Scientist: The target is a DUF695 domain-containing protein from Sphingomonadaceae. Target sequence: MGFFDWFKRRVQPPAEAAPPPAPEVLEPDTPWRVGCGDDDVWMIDPEGVRRSVALADLFAIAIEASDTGTAGLDVWWLFYGEDEDLAFSAPLGAAGQAAMVARLSTLPGFRHDRLAEATESSDVDTFVLWQRPFD
The binder is an antibody Fv, numbered sequentially along each chain. Starting design: VH: EVQLLQSGAELVRPGALVKLSCKASGFTFTRSRIHWVKQRPEQGLEWFGWILPRNGKTIYDPKFQGKASITADTSSNTAYLQLSSLTSEDTAVYYCAGSGGFLGGADYWGQGTSVTVSS VL: DVLMTQTPLSLPVSLGDQASISCRSSQSLLQEPGLNFFEWYLQKPGQSPKLLIYKISRRYSGVPDRFSGSGSGTDFTLKISRVEAEDLGVYYCFQGMENPATFGGGTKLEIK

Predicted starting complex, target first:
């Protein structure tokens, strides 16, 4: 994906999620949550907004680290969906991450080594963990 | 080896229509967005829009959405830019550009096609 | 449209000098994870543009480490720590964060 790739974020409604199963009741100031069910991967942000992408539409999974010049990295999961667009992001370490990773680890070609690199990195980088095979 | 090969120079009259081509090789055409960029002398670079060949989806700069039509033919790995109602302001070099990598780790430009609109 | 204003328009240097090129956007380019499509290009005479920096600060493959990019909000900078002859040409900043995508007007790097 080159330099022309992102216009869609301004056009798409940011709060509108795919119709979920029965929504959970959300508390104010809740942590970021992530998960992966049978058919989708999803996140819920601190404001209670749920976003998801169907596993059938999932194009790629990456982790992106940005460095603000301090010891604290700003590190995010990136989930790319249909049309290779970013469907949603969530911070590394979000609640439910371990279960989500266990499920995503079963995807053929998932890069466990890149996940390990991303969790230990002190550098600005983007770590592609999985990309849908060509066909 | 990734390559974008553009069609040859065009000399056309005002009011005419021209269709420029951009043939891709060495990467998966259907998963690369193909962009079109105009360069007039001394006026820099101007983006027209892109197409995703896999599904034919296009995005245009609204200023060019009557002037330009972007299409793709996946059977020939070729993207097209059609320009209509040509005027002297359309005299320029036109580039196609694409990415072989989903995160922008690769970026490829055609060699450019010169279009001259002469009265 | 987001107007991208580059300064200076022309930057005469001696080889070995440090060079700094500024790009200012007419509105804040909000940085979001995975969506920071701000780039720098070099176009040498008679050639197509070539990508140097993407996602604000990341060097494209094969670009020497003397090139660095930085910035946020409305103010972005490209630096060349020691200018070499192959660095001469016109530099363009680019944003793909707002429709339409726009380029800066260009900065010509040339020998004094």
């Amino acid at each position: 994906m080159g330099f022309f790739d992102w216009f869609k974020r301004r056009v798409q409604p940011p709060a509108e999620a795919a119709p979920p199963p029965a929504p959970e009741v959300l508390e104010p100031d809740t942590p970021w949550r992530v998960g992966c069910g049978d058919d989708d991967v999803w996140m819920i942000d601190p404001e209670g907004v749920r976003r998801s992408v169907a596993l059938a539409d999932l194009f790629a999974i990456a982790i992106e680290a940005s460095d603000t010049g301090t010891a604290g990295l700003d590190v995010w999961w990136l989930f790319y969906g249909e049309d290779e667009d970013l469907a949603f992001s969530a911070p590394l370490g979000a609640a439910g991450q371990a279960a989500m990773v266990a499920r995503l680890s079963t995807l053929p070609g998932f890069r466990h080594d890149r996940l390990a690199e991303a969790t230990e990195s002190s550098d600005v980088d983007t770590f592609v963990l999985w990309q849908r095979p060509f066909d | 080896e990734v390559q974008l090969l553009q069609s040859g120079a065009e000399l056309v009259r005002p009011g005419a229509l021209v269709k420029l081509s951009c043939k891709a090789s060495g990467f998966t055409f259907t998963r690369s967005r193909i962009h079109w960029v105009k360069q007039r002398p001394e006026q820099g670079l101007e983006w027209f829009g892109w197409i995703l060949p896999r599904n034919g989806k296009t995005i245009y700069d609204p200023k060019f959405q009557g002037k330009a039509s972007i299409t793709a033919d996946t059977s020939s790995n070729t993207a097209y830019l059609q320009l209509s109602s040509l005027t002297s302001e359309d005299t320029a070099v036109y580039y196609c550009a694409g990415s072989g990598g989903f995160l922008g780790g690769a970026d490829y430009w055609g060699q450019g096609t010169s279009v001259t609109v002469s009265s | 449209d987001v107007l991208m204003t580059q300064t200076p328009l022309s930057l005469p240097v001696s080889l070995g000098d440090q060079a700094s090129i500024s790009c200012r956007s007419s509105q804040s380019l909000l940085q979001e994870p995975g969506l920071n499509f701000f780039e720098w290009y070099l176009q040498k005479p008679g050639q197509s543009p070539k990508l140097l920096i993407y996602k604000i600060s990341r060097r494209y493959s094969g670009v020497p480490d003397r090139f660095s990019g930085s910035g946020s909000g409305t103010d972005f900078t490209l630096k060349i720590s020691r200018v070499e002859a192959e660095d001469l040409g016109v530099y363009y900043c680019f944003q793909g964060m707002e429709n339409p995508a726009t380029f800066g007007g260009g900065t010509k790097l040339e020998i004094k």
How does it sit?

Colleague: Poses and outcomes alike are computed by a structure-prediction model, not measured at a bench. In the starting pose, VH F102 and L103, in CDR-H3, lie against the target's F59, A60, Y80 and V128. VH R33, in CDR-H1, pairs with the target's D5 and D85 and hydrogen-bonds to the backbone of D83, which K57 in CDR-H2 also pairs with. On the light chain, VL K55 and R58 pair with E64, while P33 rests on W76. Several more residues, among them VH W50 and VL F94, touch F3, F4 or F7 near the target's N-terminus.

Scientist: The first round is VH D107R/VL L30F/VL P100R. D107, in CDR-H3, packs against the target's F3. L30 (CDR-L1) only grazes R9 and R10, and P100 (CDR-L3) grazes F7. What happens?

Colleague: The modelled interface deteriorates badly, and the start remains the current lead. The model finds no pose it trusts, so there are no new contacts to read. Reversing the charge at 107 may be part of it, but three changes came together.

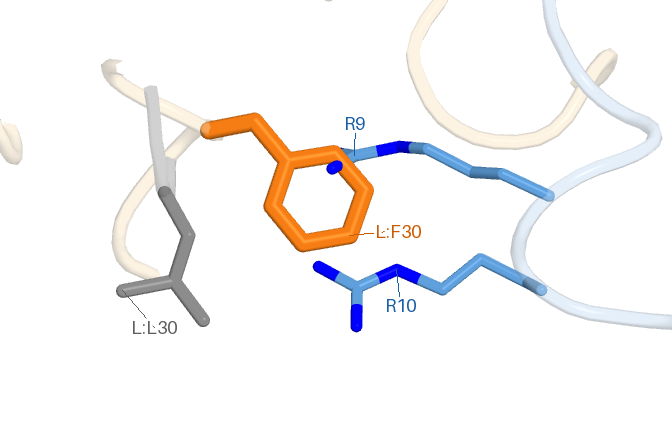
VL L30F laid onto the earlier pose, near target residues R9 and R10; the old side chain is gray, the new one orange and the target blue. Only one of the repeated predictions is pictured each time, with dashes for its possible hydrogen bonds; the text follows the consensus of the predictions, so the two can differ.

Scientist: Next, VH R33Y/VH F102I/VL E98T. R33 holds D5, D83 and D85, F102 covers the F59, A60, Y80 and V128 patch, and E98 in CDR-L3 pairs with R10. Can smaller or uncharged side chains do those jobs?

Colleague: Together they score far below the current lead, which stays. Again no dependable pose emerges. Y33 has no positive charge to offer the acidic residues, a plausible contributor, though the round can't separate it from the other two.

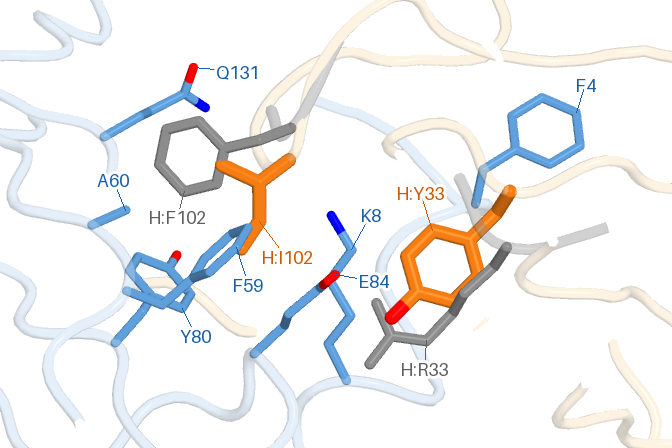
VH F102I and R33Y, with target residues including F59, Y80 and E84.

Scientist: Then VH R33P/R54H/G104F/G105L. R33 is in its acidic pocket, R54 in CDR-H2 lightly touches D83 and E84, and the two CDR-H3 glycines skim M1. Does bulk on that loop help?

Colleague: By the model, this version is much less likely to bind, so nothing carries forward. The placement is unreliable once more. P33 also lacks the charge that R33 brings to D5 and D85, which probably hurts; whether the bulkier loop does harm is untested on its own.

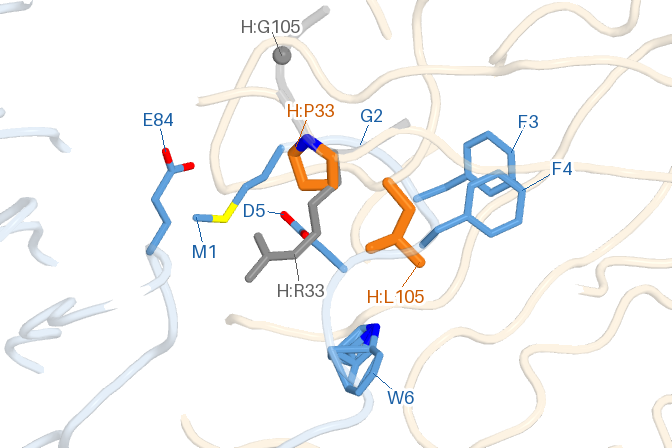
VH R33P and G105L laid onto the earlier pose, near target residues including M1, F3, D5 and E84.

Scientist: The next round is VH A97V/VL G34R. A97, in CDR-H3, packs on F3. G34, in CDR-L1, lies close to E64, L78 and L86. Might an arginine there catch E64?

Colleague: The prediction falls far below the current lead, and the start is kept. No trustworthy pose shows R34 reaching E64. My inference is that a large charged side chain suits this spot poorly, with L78 and L86 beside it, but A97V changed too.

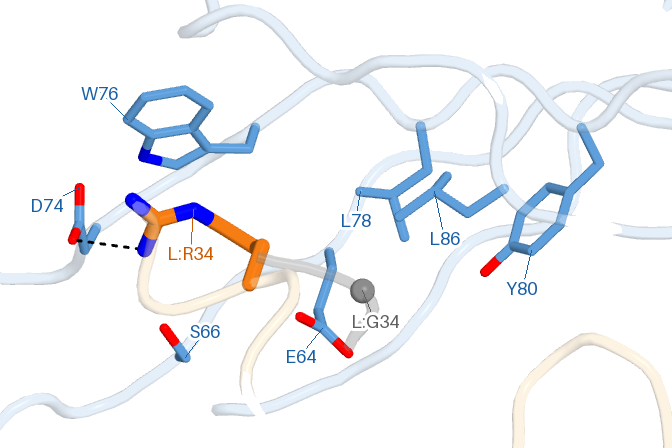
VL G34R, near target residues including E64, W76, L78 and L86.

Scientist: Now VH S99R/L103F/A106T with VL N99L. L103 packs on Y80, T126 and V128, and VL N99 on F7. VH S99 and A106 have no steady contact. What does the model say?

Colleague: The modelled interface improves, and this becomes the current lead. F103 now covers A60, A62, Y80, V128 and Q131, and R99 packs on M1. T106 and VL L99 hold nothing steadily. The larger aromatic ring at 103 likely buries more nonpolar surface, although all four changes share the result.

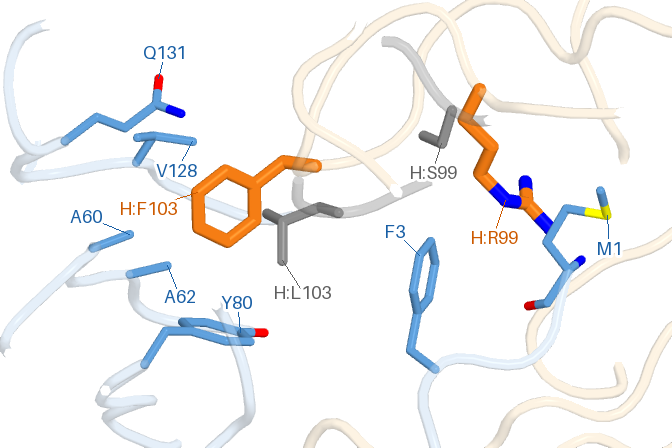
VH L103F and S99R, near target residues including M1, A62, Y80 and Q131.

Scientist: From that lead, VH D107H/VL E32D/VL R58P. D107 now just brushes M1, and E32 in CDR-L1 touches nothing steadily. R58, in CDR-L2, hydrogen-bonds to the backbone of A65 and packs on V124.

Colleague: This combination scores far below the current lead and is dropped. The model no longer settles on a pose. P58 has neither the charge nor the hydrogen-bonding side chain of R58, so that swap is a reasonable suspect, not a proven one.

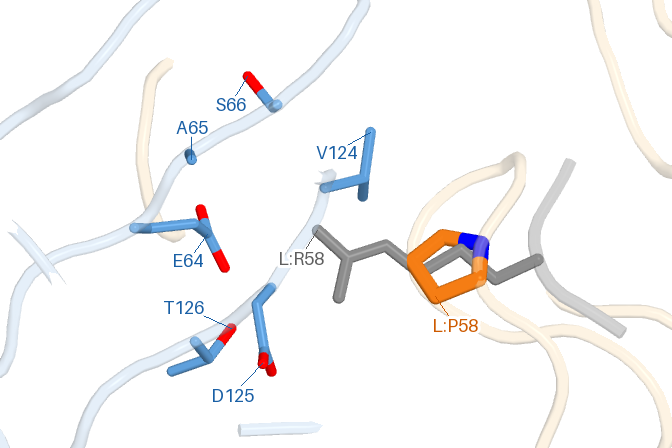
VL R58P, near target residues including E64, A65, V124 and T126.

Scientist: What about VH H35M/F102L with VL E32I/M97Y? F102 packs on F59, A60, Y80 and E84. H35 and E32 are idle, and M97 in CDR-L3 lightly touches K8.

Colleague: The interface gets worse by the model, though less drastically, and the current lead holds. The pose shifts. L102 keeps F59 and Y80 but loses A60 and E84, while I32 only grazes L86 and S89. Elsewhere, F103 gains T126 but loses Q131, R54 lets go of E84, and R99 of M1. Leucine is smaller and not aromatic, which may be why it covers less.

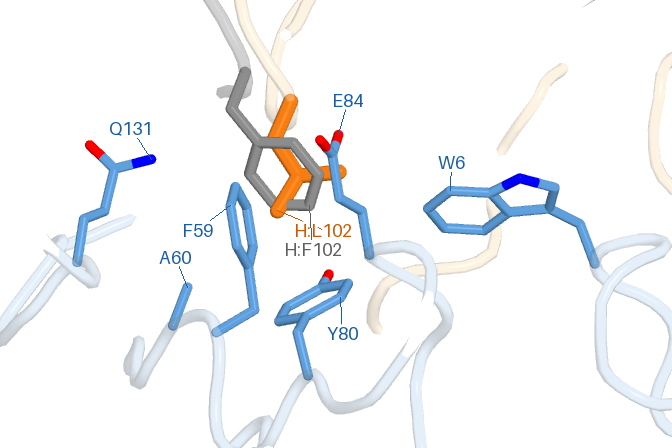
VH F102L, near target residues including F59, A60, Y80 and E84.

Scientist: Next, VH R31P with VL E32D/G34S/L99V. R31, in CDR-H1, packs on F134. G34 makes a hydrogen bond to E64 through its own backbone. E32 and L99 contact nothing steadily.

Colleague: Binding is much less likely in the model's view, so the lead is unchanged. There is no reliable pose to compare. S34 adds a side chain where glycine had none, which might disturb that backbone contact, but any of the four could be responsible.

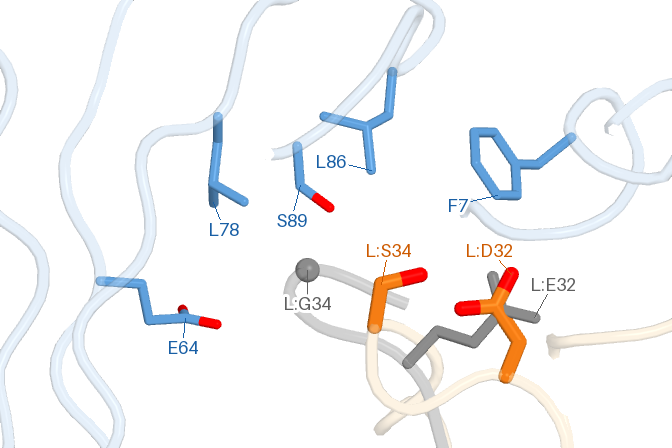
VL G34S and E32D laid onto the earlier pose, near target residues including E64, L78 and L86.

Scientist: Position 31 comes up again: VH R31S with VL L30P/E32V/L35N. R31 is still on F134 and L35, in CDR-L1, packs on L86, while L30 and E32 are free. Doesn't serine give up a lot of reach?

Colleague: Even so, this one scores above the current lead and replaces it. S31 still packs on F134, N35 stays on L86, and V32 brushes L86. The pose shifts: F103 gains T126, the backbone of G34 now bonds to Y80, and R99 loses M1. It seems a long, charged side chain isn't needed at 31, though the credit is shared among four changes.

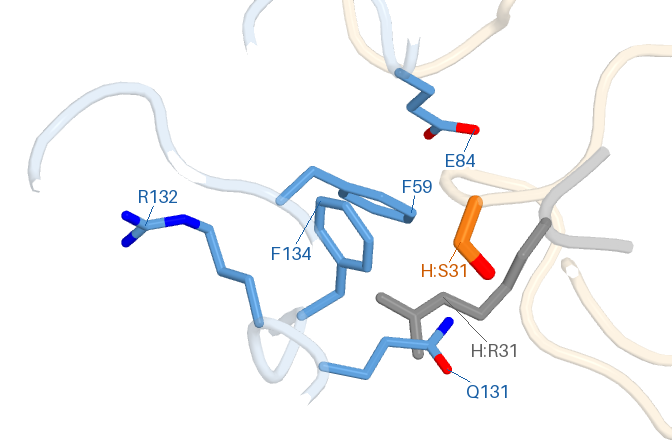
VH R31S, near target residues including F59, E84 and F134.

Scientist: Then VH S31K/R33G. S31 packs on F134, and R33 pairs with D85 and bonds to the backbone of D83. Could K31 make up for losing R33?

Colleague: It doesn't appear to: the modelled interface deteriorates, and the lead stays. K31 keeps F134, but G33 touches nothing steadily. The pose moves, VL L99 picks up F7, and K57 loses its pairing with D85. Glycine has no side chain to meet the acidic residues, which probably matters most here.

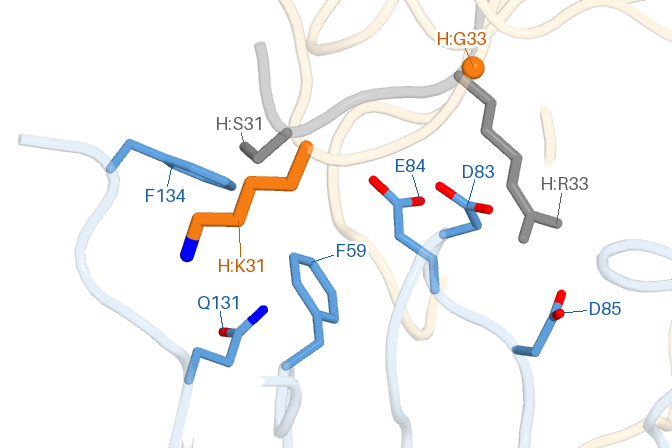
VH S31K and R33G, near target residues including D83, D85 and F134.

Scientist: Now VH T30G/G101N with VL E98Q. T30, in CDR-H1, grazes E84 and F134. G101 in CDR-H3 and E98 have no steady contact.

Colleague: Above the current lead, so all three are carried forward. G30 still grazes E84 but not F134, and N101 and Q98 remain without steady contacts. Nothing in the contacts explains the gain.

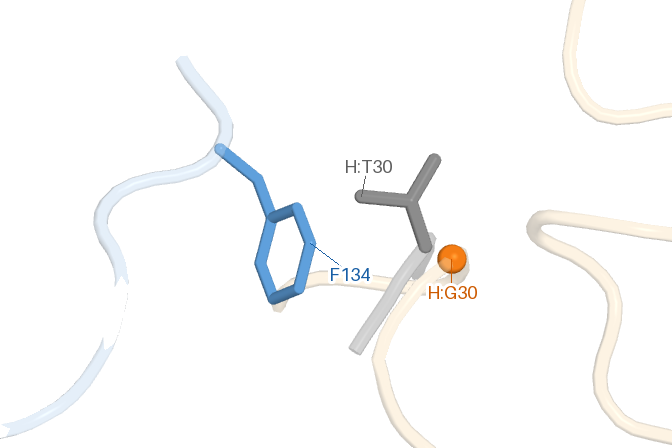
VH T30G, near target residue F134.

Scientist: And VL F37I/S57G? F37 is in CDR-L1, S57 in CDR-L2, and neither touches the target steadily.

Colleague: By the model, the pair is more likely to bind, and it becomes the current lead. I37 and G57 touch nothing steadily either. The pose shifts a little and N35 loosens from L86, which doesn't account for an improvement. The cause stays open.

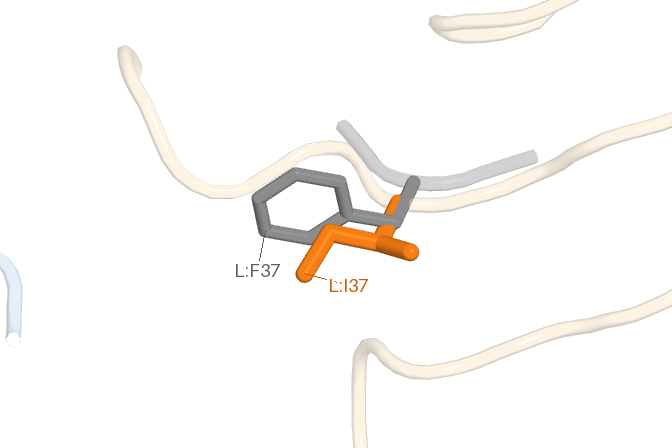
VL F37I, with no target residue close enough to be drawn.

Scientist: Next, VH S31D/R33H with VL P33Y. S31 lightly touches F59, E84 and F134, R33 has D83 and D85, and VL P33 packs on W76. Would a tyrosine stack better on that tryptophan?

Colleague: The model gives no sign of it. The round scores far below the current lead and is set aside, without a dependable pose. D31 would place a negative charge near E84, which is likely unfavorable, but the round can't isolate any one change.

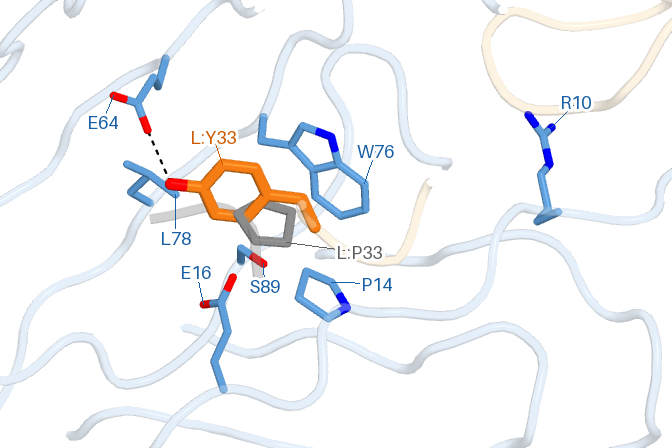
VL P33Y, near target residues including E64, W76 and L78.

Scientist: VH G30R/F102V comes next. G30 has no steady contact now, and F102 packs on F59, Y80 and E84.

Colleague: A weaker interface, by the prediction, and the lead is kept. R30 finds no steady partner. V102 holds F59 and Y80 but loses E84, in a shifted pose. As with leucine, the smaller side chain probably covers less of the target.

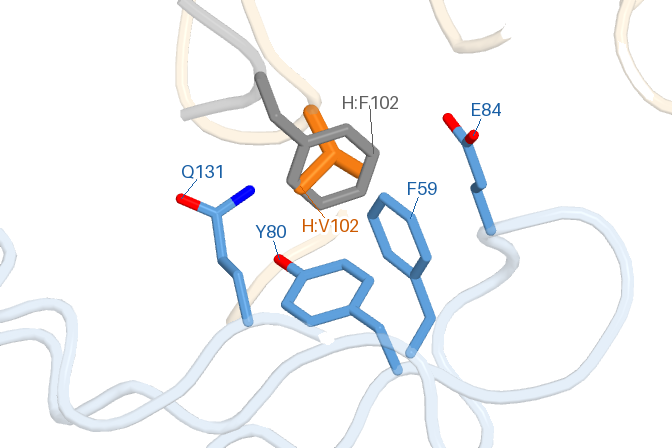
VH F102V, near target residues F59, Y80, E84 and Q131.

Scientist: Then VH R33P/F102L with VL G34L. The old contacts are R33 with D83 and D85, F102 with F59, Y80 and E84, and the backbone of G34 with Y80.

Colleague: The modelled interface collapses, leaving the lead in place and no pose to trust. Three contact positions change at once. Losing the positive charge at 33 is the likeliest single contributor, but that is inference.

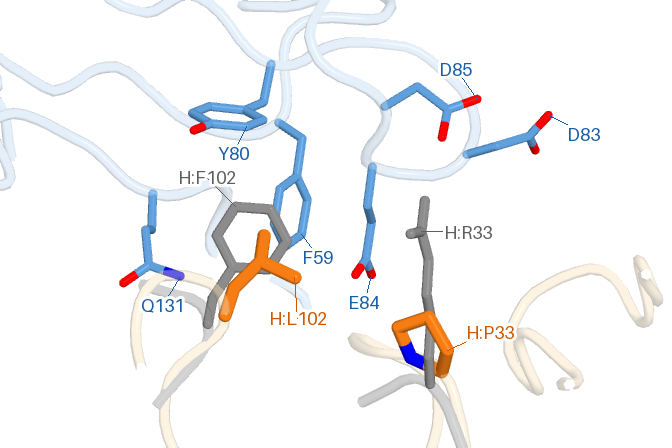
VH F102L and R33P laid onto the earlier pose, near target residues including F59, Y80, D83 and D85.

Scientist: What of VH S31K/L52R with VL V32R/N35S? L52, in CDR-H2, packs on D83 and E84. S31 grazes F59, E84 and F134, and V32 and N35 graze L86. An arginine beside two acids sounds attractive.

Colleague: Yet it scores far below the current lead, which stands. R52 does pair with both D83 and E84, and K31 packs on F134. R32 touches nothing steadily, and S35 still grazes L86. Elsewhere R54 loses F134 and VL K55 no longer packs on E64. Those losses look too small to explain so large a drop.

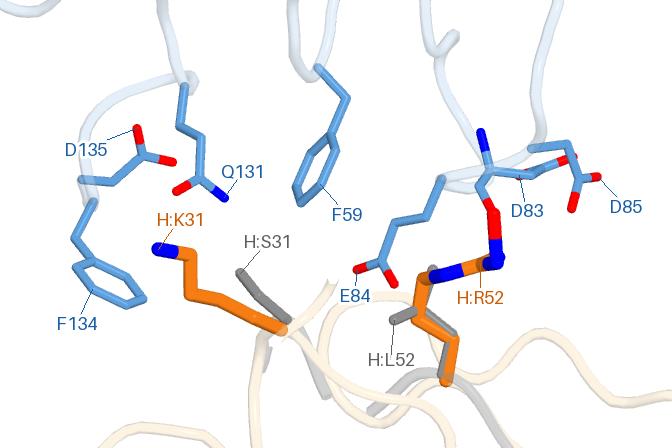
VH L52R and S31K, near target residues including D83, E84 and F134.

Scientist: So which design comes out best overall?

Colleague: The one that took in VL F37I/S57G, predicted to be far better than the start. Final design: VH: EVQLLQSGAELVRPGALVKLSCKASGFTFGSSRIHWVKQRPEQGLEWFGWILPRNGKTIYDPKFQGKASITADTSSNTAYLQLSSLTSEDTAVYYCAGRGNFFGGTDYWGQGTSVTVSS VL: DVLMTQTPLSLPVSLGDQASISCRSSQSLPQVPGNNIFEWYLQKPGQSPKLLIYKIGRRYSGVPDRFSGSGSGTDFTLKISRVEAEDLGVYYCFQGMQLPATFGGGTKLEIK

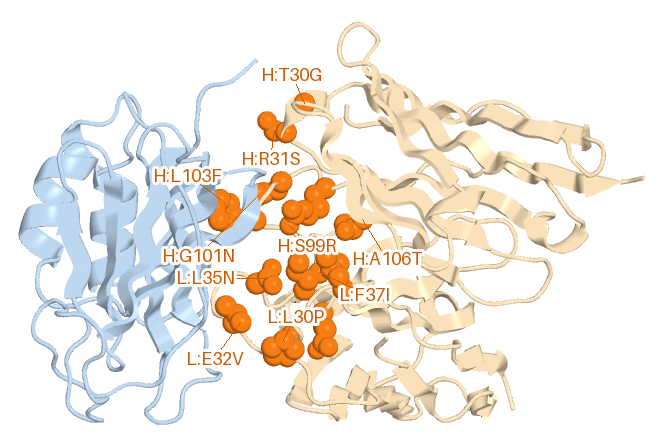
The whole final complex, with the target pale blue, the binder pale orange and the side chains that differ from the start as orange spheres.

Scientist: What, then, does this target want from a binder?

Colleague: The predictions favor positive charge facing its acidic residues. VH R33 meets D83 and D85, with K57 beside it and R54 on E84; VL K55 and R58 meet E64. Tyrosine, proline, glycine and histidine at VH 33 all sit in losing rounds, always with other changes. More charge isn't automatically better, as L52R shows.

They also favor aromatic side chains at VH 102 and 103, against F59, Y80 and the small residues around them. Isoleucine, leucine and valine at 102 never come out ahead. F103 arrived in a winning group, so its own share is unproven.

At VH 31, small and polar looks sufficient; proline, lysine and aspartate did worse in their groups. On the light chain, keep P33 on W76 and leave G34 a glycine, since arginine, serine and leucine there all fell in losing rounds. The early contacts with F3, F4 and F7 are absent from the final interface, so they don't seem essential. And some gains came from residues without steady contacts, so contacts alone won't predict every outcome.